Antibody variants against an archaeal zinc protease domain protein

The site on the ATP-dependent zinc protease domain-containing protein from Methanomicrobiales poses a mixed chemical problem. It consists mostly of strands, where acidic and basic side chains lie among small nonpolar patches and exposed backbone, and the binder, an antibody Fv, has to accommodate them together. All structures and binding outcomes here are computed, and none comes from an experiment.

Target sequence: MDADDIREELVFAAQEAALADRFGIPPDALVPLLFSLRYGGDWSYAAEGLTAISAVKKTTVYDDERLIGYSLEETYLFVDPVLLHREGTVYRLEKCGSAPARLLVKRPYRLRLGARRIIRATVHPLERTIRAEDLGAAEMTFTGSTAYGIDHEMEHLAGREIRGEGLRTFRFG

Starting Fv: VH: QVQLVQSGAEVKKPGASVKVSCKASGYTFTGFSIHWVRQAPGQGLEWMGYIAPYNDETKYNEKFRGKATMTSDTSASTAYMELSSLRSDDTAVYYCARITLDSQEKHYWGQGTTVTVSS VL: DIVMTQSPSTLSASVGDRVTITCKASQDVINYLAWYQQKPGKAPKLLISDARSLQSGVPSRFSGSGSGTEFTLTISSLQPDDFATYFCQQYWNGPRTFGQGTKLEIK

This is the structural model for those sequences.
Amino acid sequence: MDADDIREELVFAAQEAALADRFGIPPDALVPLLFSLRYGGDWSYAAEGLTAISAVKKTTVYDDERLIGYSLEETYLFVDPVLLHREGTVYRLEKCGSAPARLLVKRPYRLRLGARRIIRATVHPLERTIRAEDLGAAEMTFTGSTAYGIDHEMEHLAGREIRGEGLRTFRFG
Amino acid sequence: QVQLVQSGAEVKKPGASVKVSCKASGYTFTGFSIHWVRQAPGQGLEWMGYIAPYNDETKYNEKFRGKATMTSDTSASTAYMELSSLRSDDTAVYYCARITLDSQEKHYWGQGTTVTVSS
Amino acid sequence: DIVMTQSPSTLSASVGDRVTITCKASQDVINYLAWYQQKPGKAPKLLISDARSLQSGVPSRFSGSGSGTEFTLTISSLQPDDFATYFCQQYWNGPRTFGQGTKLEIK
Repeated sequence: MDADDIREELVFAAQEAALADRFGIPPDALVPLLFSLRYGGDWSYAAEGLTAISAVKKTTVYDDERLIGYSLEETYLFVDPVLLHREGTVYRLEKCGSAPARLLVKRPYRLRLGARRIIRATVHPLERTIRAEDLGAAEMTFTGSTAYGIDHEMEHLAGREIRGEGLRTFRFG
Repeated sequence: QVQLVQSGAEVKKPGASVKVSCKASGYTFTGFSIHWVRQAPGQGLEWMGYIAPYNDETKYNEKFRGKATMTSDTSASTAYMELSSLRSDDTAVYYCARITLDSQEKHYWGQGTTVTVSS
Repeated sequence: DIVMTQSPSTLSASVGDRVTITCKASQDVINYLAWYQQKPGKAPKLLISDARSLQSGVPSRFSGSGSGTEFTLTISSLQPDDFATYFCQQYWNGPRTFGQGTKLEIK
């Protein structure tokens, strides 16, 4: 989806524009957040003088006595993100966009990311609400799938292709 | 070892100002925000705000906006908090701290700086 | 602002007792809650983060539980070194706020 398609979609959503005003950020900075909320997954956006990424952290809560559960989604928006630290290694199979096959890539075990704004949108499935809030923080540390997702999106912002070993080099056991 | 070492106790008159320092060591200073927390005598802890040394961004608890000014000197690995127009109810212990929004990082506190405001 | 309310305000107990301190949040803070210990004239010391994650070097007699709006700090067998003031703190949203504290005194 190109920038013009994204802008047309945003223009029809006055509620989203009001959100940008609320946080004092450019409307285009909301793009990754809105895409994560609409389509799921992690997103990156770059325009002249502006970069942004979104990363989704999911936690499933279970109540074994009631046999009830829900998935809490915390989508983080980082405006003008800066990689502060990478630590450790995780090996993952990843597929990027329209790539024909998955690649084995190395990602950090732990990642610390700074940003001019860190906004969290929390989807509460039981309350049926989405709350977007400025966290009042300049950096955060992540592990697990959120860390890999952030590192993946930071490569996209840098204009680099995802690199790794294809499954064709693996052997069947 | 991560350490935060604060400047010594201060006694001030109402209307004066004071600048408390917090020298960090044992880690990359630009990688973490420095937070300030106050504790009035016999009272609990109040978060005042932070400064992020990598881009000099600050965030203030609205209660302290205009009262506190937070800065940093990256070359000295030191954060500062200045309190202006001191009043007797500004008497407190002021802590700097390296704290985060998550459990992946350890929290470290300075030893505290007592600021006493009396006529 | 998210208001953190601790109970009790003061707790008298003997060495060997099991003690429980409760912290209630005015809003859902999920698991973004820390417990601190503070002794007179000293900075707060982090005991537990994310509601139940024990910090390294903290004795295993300390434990945290709860989520959402109600949290508990438990000391399973009180030791002389545990007499102090305890604070909960939320870091979910807005100004980070602390409970008013619970002073744990020797009986």

Binder residues carry HC or LC for heavy or light chain, and unprefixed residues belong to the target. Numbering runs sequentially along each chain. Each variant is built on, and compared with, the best design so far, called the parent sequence.

The first variant is HC p.Tyr54Ser/p.Glu105Thr. HC Tyr54, in CDR-H2, rests on Gly114 and Ala138 and hydrogen-bonds to the backbone of Ala115 and Ala138, while HC Glu105, in CDR-H3, hydrogen-bonds to Thr141. As a result of these replacements, predicted affinity decreases. The complex cannot be placed reliably. Shorter side chains may fail to reach the old partners, but neither replacement can be singled out.

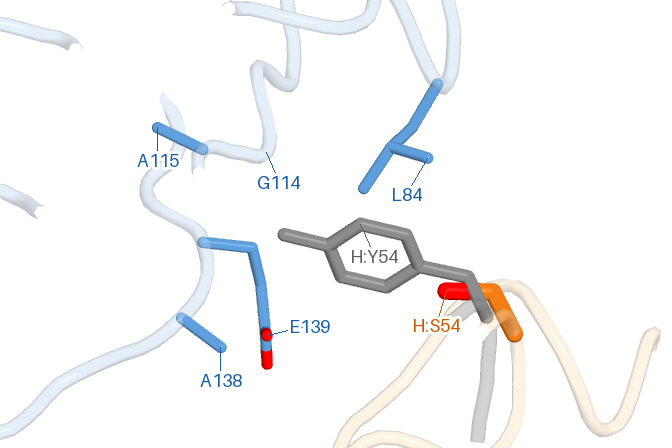
HC p.Tyr54Ser is laid onto the parent pose near Gly114, Ala115 and Ala138, with the old side chain gray, the new one orange and target residues blue. In every panel, a dashed line is a polar contact in that particular model; the description keeps to bonds found in a majority of the models.

HC p.Tyr54Val changes only the tyrosine lying against Gly114 and Ala138. This variant is predicted to perform worse than the parent sequence. No dependable pose emerges, though in this background valine plausibly fails to make up for the lost ring and hydroxyl.

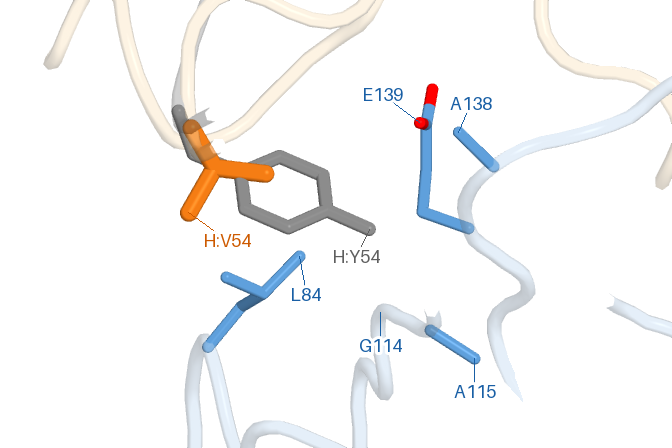
HC p.Tyr54Val is shown with Leu84, Gly114, Ala115 and Ala138.

HC p.Ser33Ile replaces a CDR-H1 serine that hydrogen-bonds to Glu139 through both backbone and side chain. Modeling suggests that the binder loses affinity. The new geometry is uncertain, but isoleucine has no hydroxyl and may crowd the carboxylate.

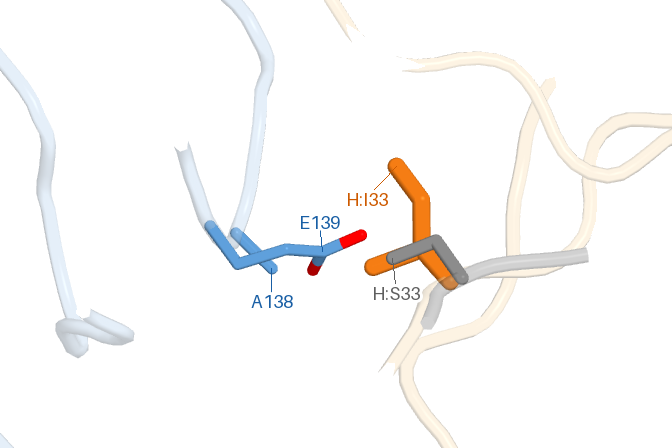
HC p.Ser33Ile is laid onto the parent pose beside Ala138 and Glu139.

LC p.Tyr32Lys alters a CDR-L1 tyrosine that hydrogen-bonds to Glu74 and Tyr76. The variant is expected to leave the Fv better able to bind, and it becomes the parent sequence. LC Lys32 only grazes Glu74 and Arg120. Elsewhere, HC Asp102 gains a salt bridge to Arg112, while HC Tyr54 loses its packing on Ala138 and LC Ile30 leaves Leu72. Attraction to Glu74 or a shift of the whole Fv could explain the gain.

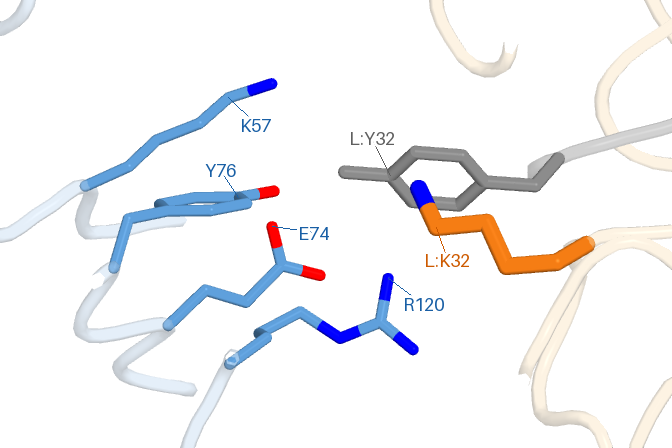
LC p.Tyr32Lys is shown with Lys57, Glu74, Tyr76 and Arg120.

HC p.Tyr50Lys replaces a CDR-H2 ring lying across Gly136, Ala137 and Ala138. The predicted interface is likely worse than that of the parent sequence. The lysine hydrogen-bonds to the Ala137 backbone, but HC Leu101 loses Leu135 and Ala137, and HC Glu105 loses a salt bridge to Arg112. A charge beside this uncharged stretch may unsettle CDR-H3.

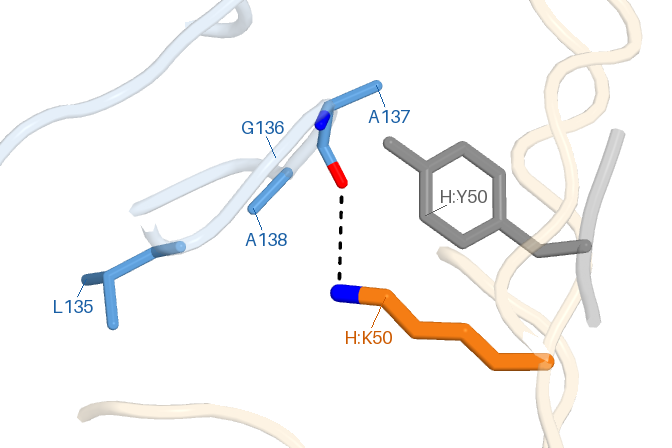
HC p.Tyr50Lys is shown along Leu135 to Ala138.

HC p.Pro53Leu/p.Tyr54Val changes adjacent CDR-H2 residues. The proline has no lasting target contact, while the tyrosine now covers Val82, Leu84 and Gly114 and keeps its hydrogen bonds. As a result of the pair, computed affinity increases, and both are carried forward. HC Leu53 brushes Glu139 and HC Val54 sits on Gly114. HC Ala52 and HC Glu57 settle against Ala137, and the HC Gln104 backbone bonds to Arg110, although HC Tyr50 loses some packing. Since valine alone is unfavorable in the starting sequence, removing the proline may let the loop accommodate it, but the light chain also differs between those comparisons.

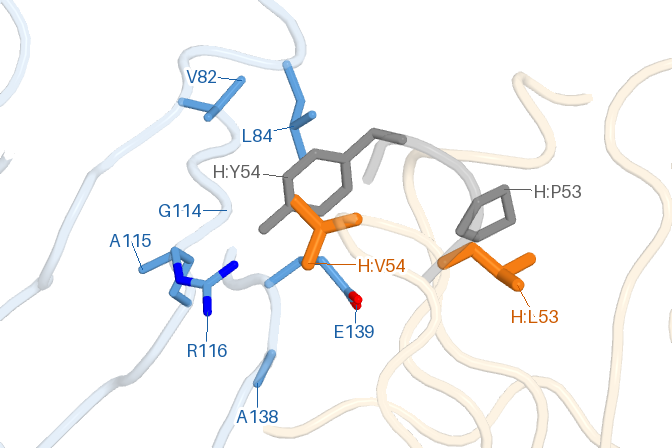
HC p.Pro53Leu/p.Tyr54Val is shown with Val82, Leu84, Gly114 and Glu139.

HC p.Asp102Ser replaces the CDR-H3 aspartate that pairs with Arg112, lies against Met140 and Thr141, and hydrogen-bonds to the Thr141 backbone. This variant is predicted to perform far worse than the parent sequence. It has no reliable pose, and the likely cost is the missing negative charge beside Arg112.

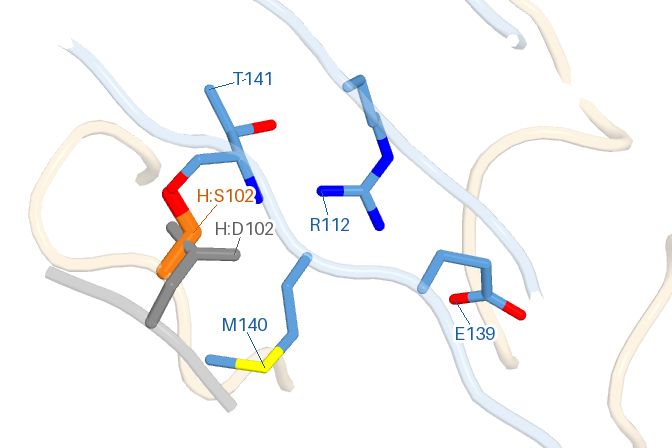
HC p.Asp102Ser is laid onto the parent pose near Arg112, Met140 and Thr141.

HC p.Glu105Val changes a glutamate that now forms salt bridges with Arg110 and Arg112 and hydrogen-bonds to Thr141. Modeling suggests a large loss of affinity. The arrangement is unresolved, but a valine side chain can supply neither interaction, which probably accounts for the drop.

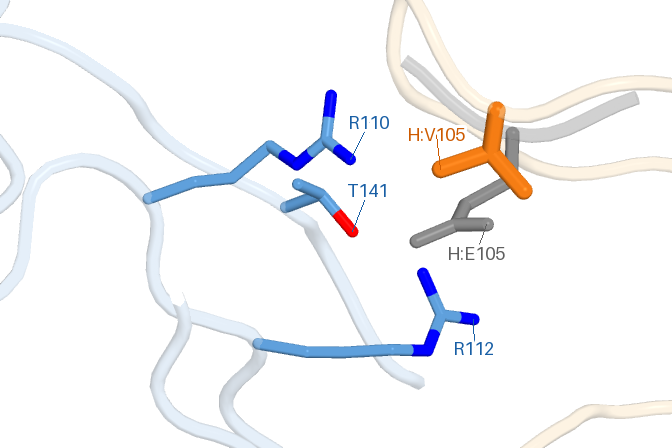
HC p.Glu105Val is shown with Arg110, Arg112 and Thr141.

HC p.Asn55Val replaces a CDR-H2 asparagine in marginal contact with Arg116 and Ala137. The Fv is expected to be better able to bind, and the variant becomes the parent sequence. HC Val55 rests against Arg116, and HC Val54 picks up Glu139. A nonpolar group may suit the aliphatic stem of the arginine better than an amide does.

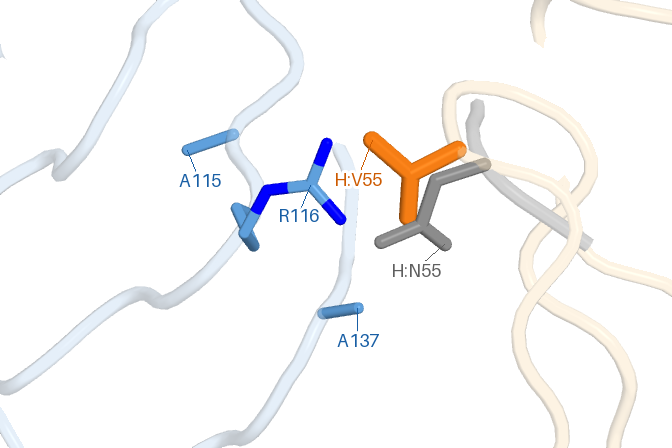
HC p.Asn55Val is shown with Ala115, Arg116 and Ala137.

HC p.Val55Trp/LC p.Val29Ile changes that valine on Arg116 together with a CDR-L1 residue that has no persistent target contact. The predicted interface is likely better than that of the parent sequence, and both replacements are kept. HC Trp55 spans Ala115 and Arg116, HC Val54 releases Glu139, and LC Ile29 stays off the target. LC Lys32 also moves clear of the like charge of Lys57. The broad indole is a plausible contributor, but the replacements are not tested separately.

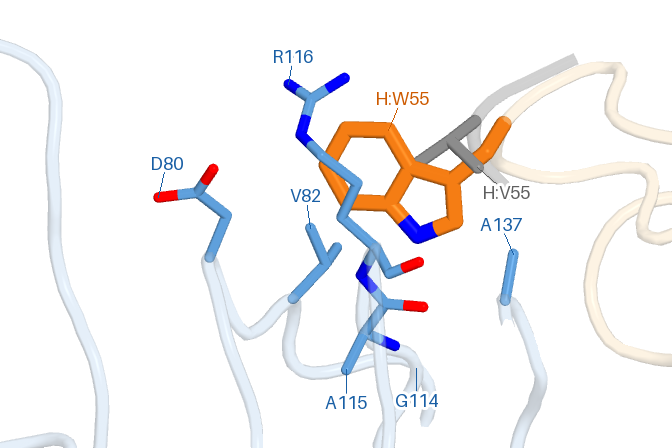
HC p.Val55Trp is shown with Val82, Gly114, Ala115 and Arg116.

HC p.Phe32Leu replaces a CDR-H1 ring that lies against Arg112. As a result, predicted affinity decreases sharply. The leucine merely skims Glu139, and Arg112 loses its hydrogen bond to the HC Gly31 backbone and its salt bridge to HC Asp102, ending up near the positive HC Arg98. The flat ring probably holds Arg112 in place for its polar partners.

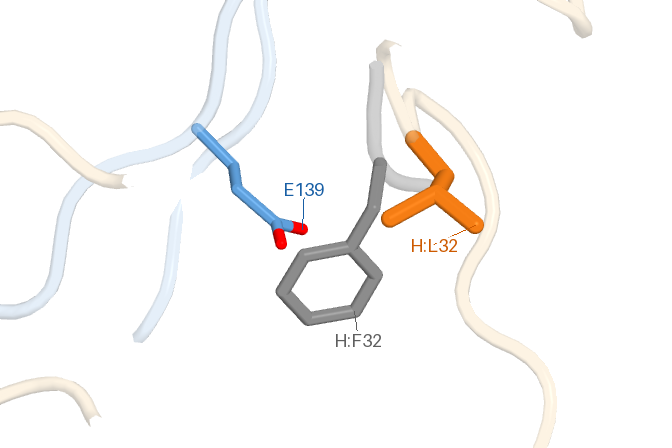
HC p.Phe32Leu is shown near Glu139, with the parent binder laid onto the variant's pose.

HC p.Tyr50Ser shortens a tyrosine that at this stage hydrogen-bonds to the Ala137 backbone. The variant is predicted to perform on par with the parent sequence, which is retained. The serine makes no consistent contact, while HC Lys59 gains a hydrogen bond to the Leu135 backbone, perhaps in compensation. The ring seems dispensable here, so the earlier lysine result may reflect its charge or the different parent.

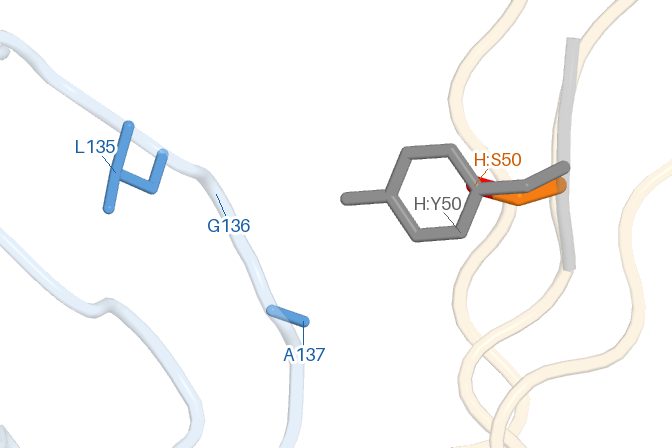
HC p.Tyr50Ser is shown with Leu135, Gly136 and Ala137.

HC p.Asp102Leu/p.Glu105Thr replaces the CDR-H3 acids, which pair with Arg112 and Arg110 respectively and both bond to Thr141. Modeling suggests that the binder loses much of its affinity. No trustworthy pose results, but the outcome agrees with the single replacements in pointing to a need for carboxylates here.

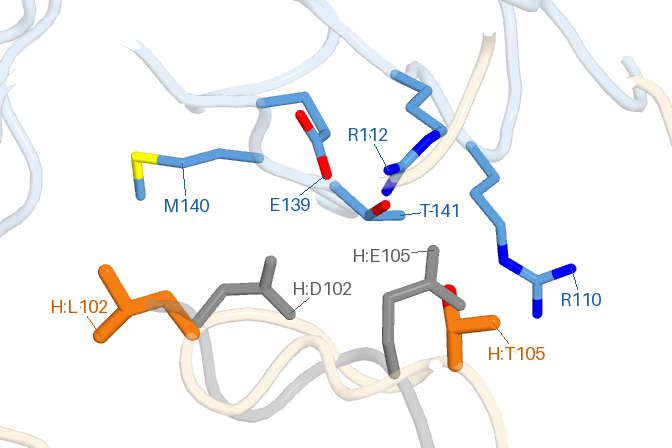
HC p.Asp102Leu/p.Glu105Thr is shown with Arg110, Arg112, Met140 and Thr141.

LC p.Ile30Thr alters a CDR-L1 isoleucine nestled against Leu72 and Thr122. The Fv is expected to be about as able to bind as before, and the parent sequence stands. The threonine has only faint contact with Thr122 and Arg131, suggesting that this packing contributes little.

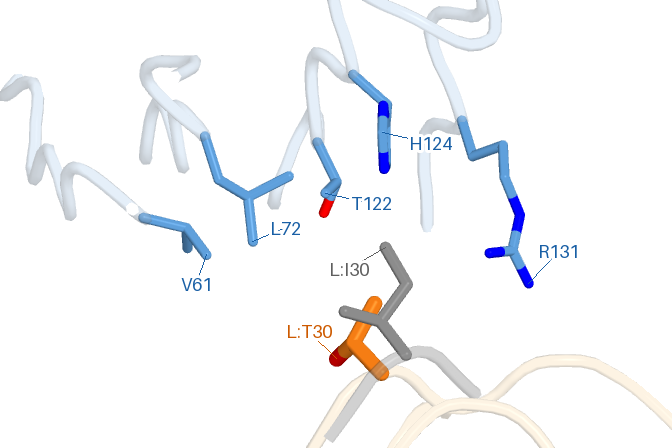
LC p.Ile30Thr is shown with Leu72, Thr122 and Arg131.

The best design overall carries HC p.Pro53Leu/p.Tyr54Val/p.Asn55Trp and LC p.Val29Ile/p.Tyr32Lys. It is predicted to bind far better than the start, and its interface is modeled with confidence.

Final Fv: VH: QVQLVQSGAEVKKPGASVKVSCKASGYTFTGFSIHWVRQAPGQGLEWMGYIALVWDETKYNEKFRGKATMTSDTSASTAYMELSSLRSDDTAVYYCARITLDSQEKHYWGQGTTVTVSS VL: DIVMTQSPSTLSASVGDRVTITCKASQDIINKLAWYQQKPGKAPKLLISDARSLQSGVPSRFSGSGSGTEFTLTISSLQPDDFATYFCQQYWNGPRTFGQGTKLEIK

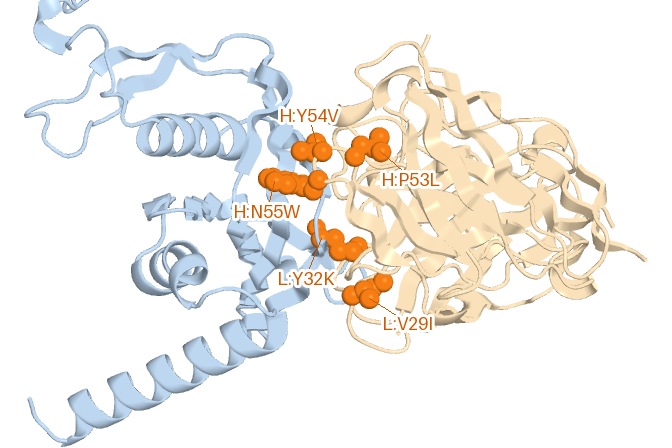
The final complex shows the target in pale blue and the binder in pale orange, with side chains that differ from the start as orange spheres.

The predictions chiefly favor a binder that satisfies Arg110, Arg112 and Thr141, using acids at HC 102 and HC 105 and an aromatic ring at HC 32. They also prefer a small hydrogen-bonding residue at HC 33 for Glu139, a nonpolar side chain at HC 55 against Arg116, and lysine over tyrosine at LC 32, which pairs with Glu74 in the final model. Valine at HC 54 is favored only in the later background, together with HC Leu53. HC Leu101 on Leu135 and Met140, and LC Trp92 across Arg120, Thr122, Arg131 and Glu133, supply further modeled packing, though neither is varied. HC 50 and LC 30 tolerate smaller polar residues. The predictions disfavor neutralizing the CDR-H3 acids, removing the HC 32 ring, adding nonpolar bulk at HC 33, placing lysine at HC 50, and shrinking HC Tyr54 on its own.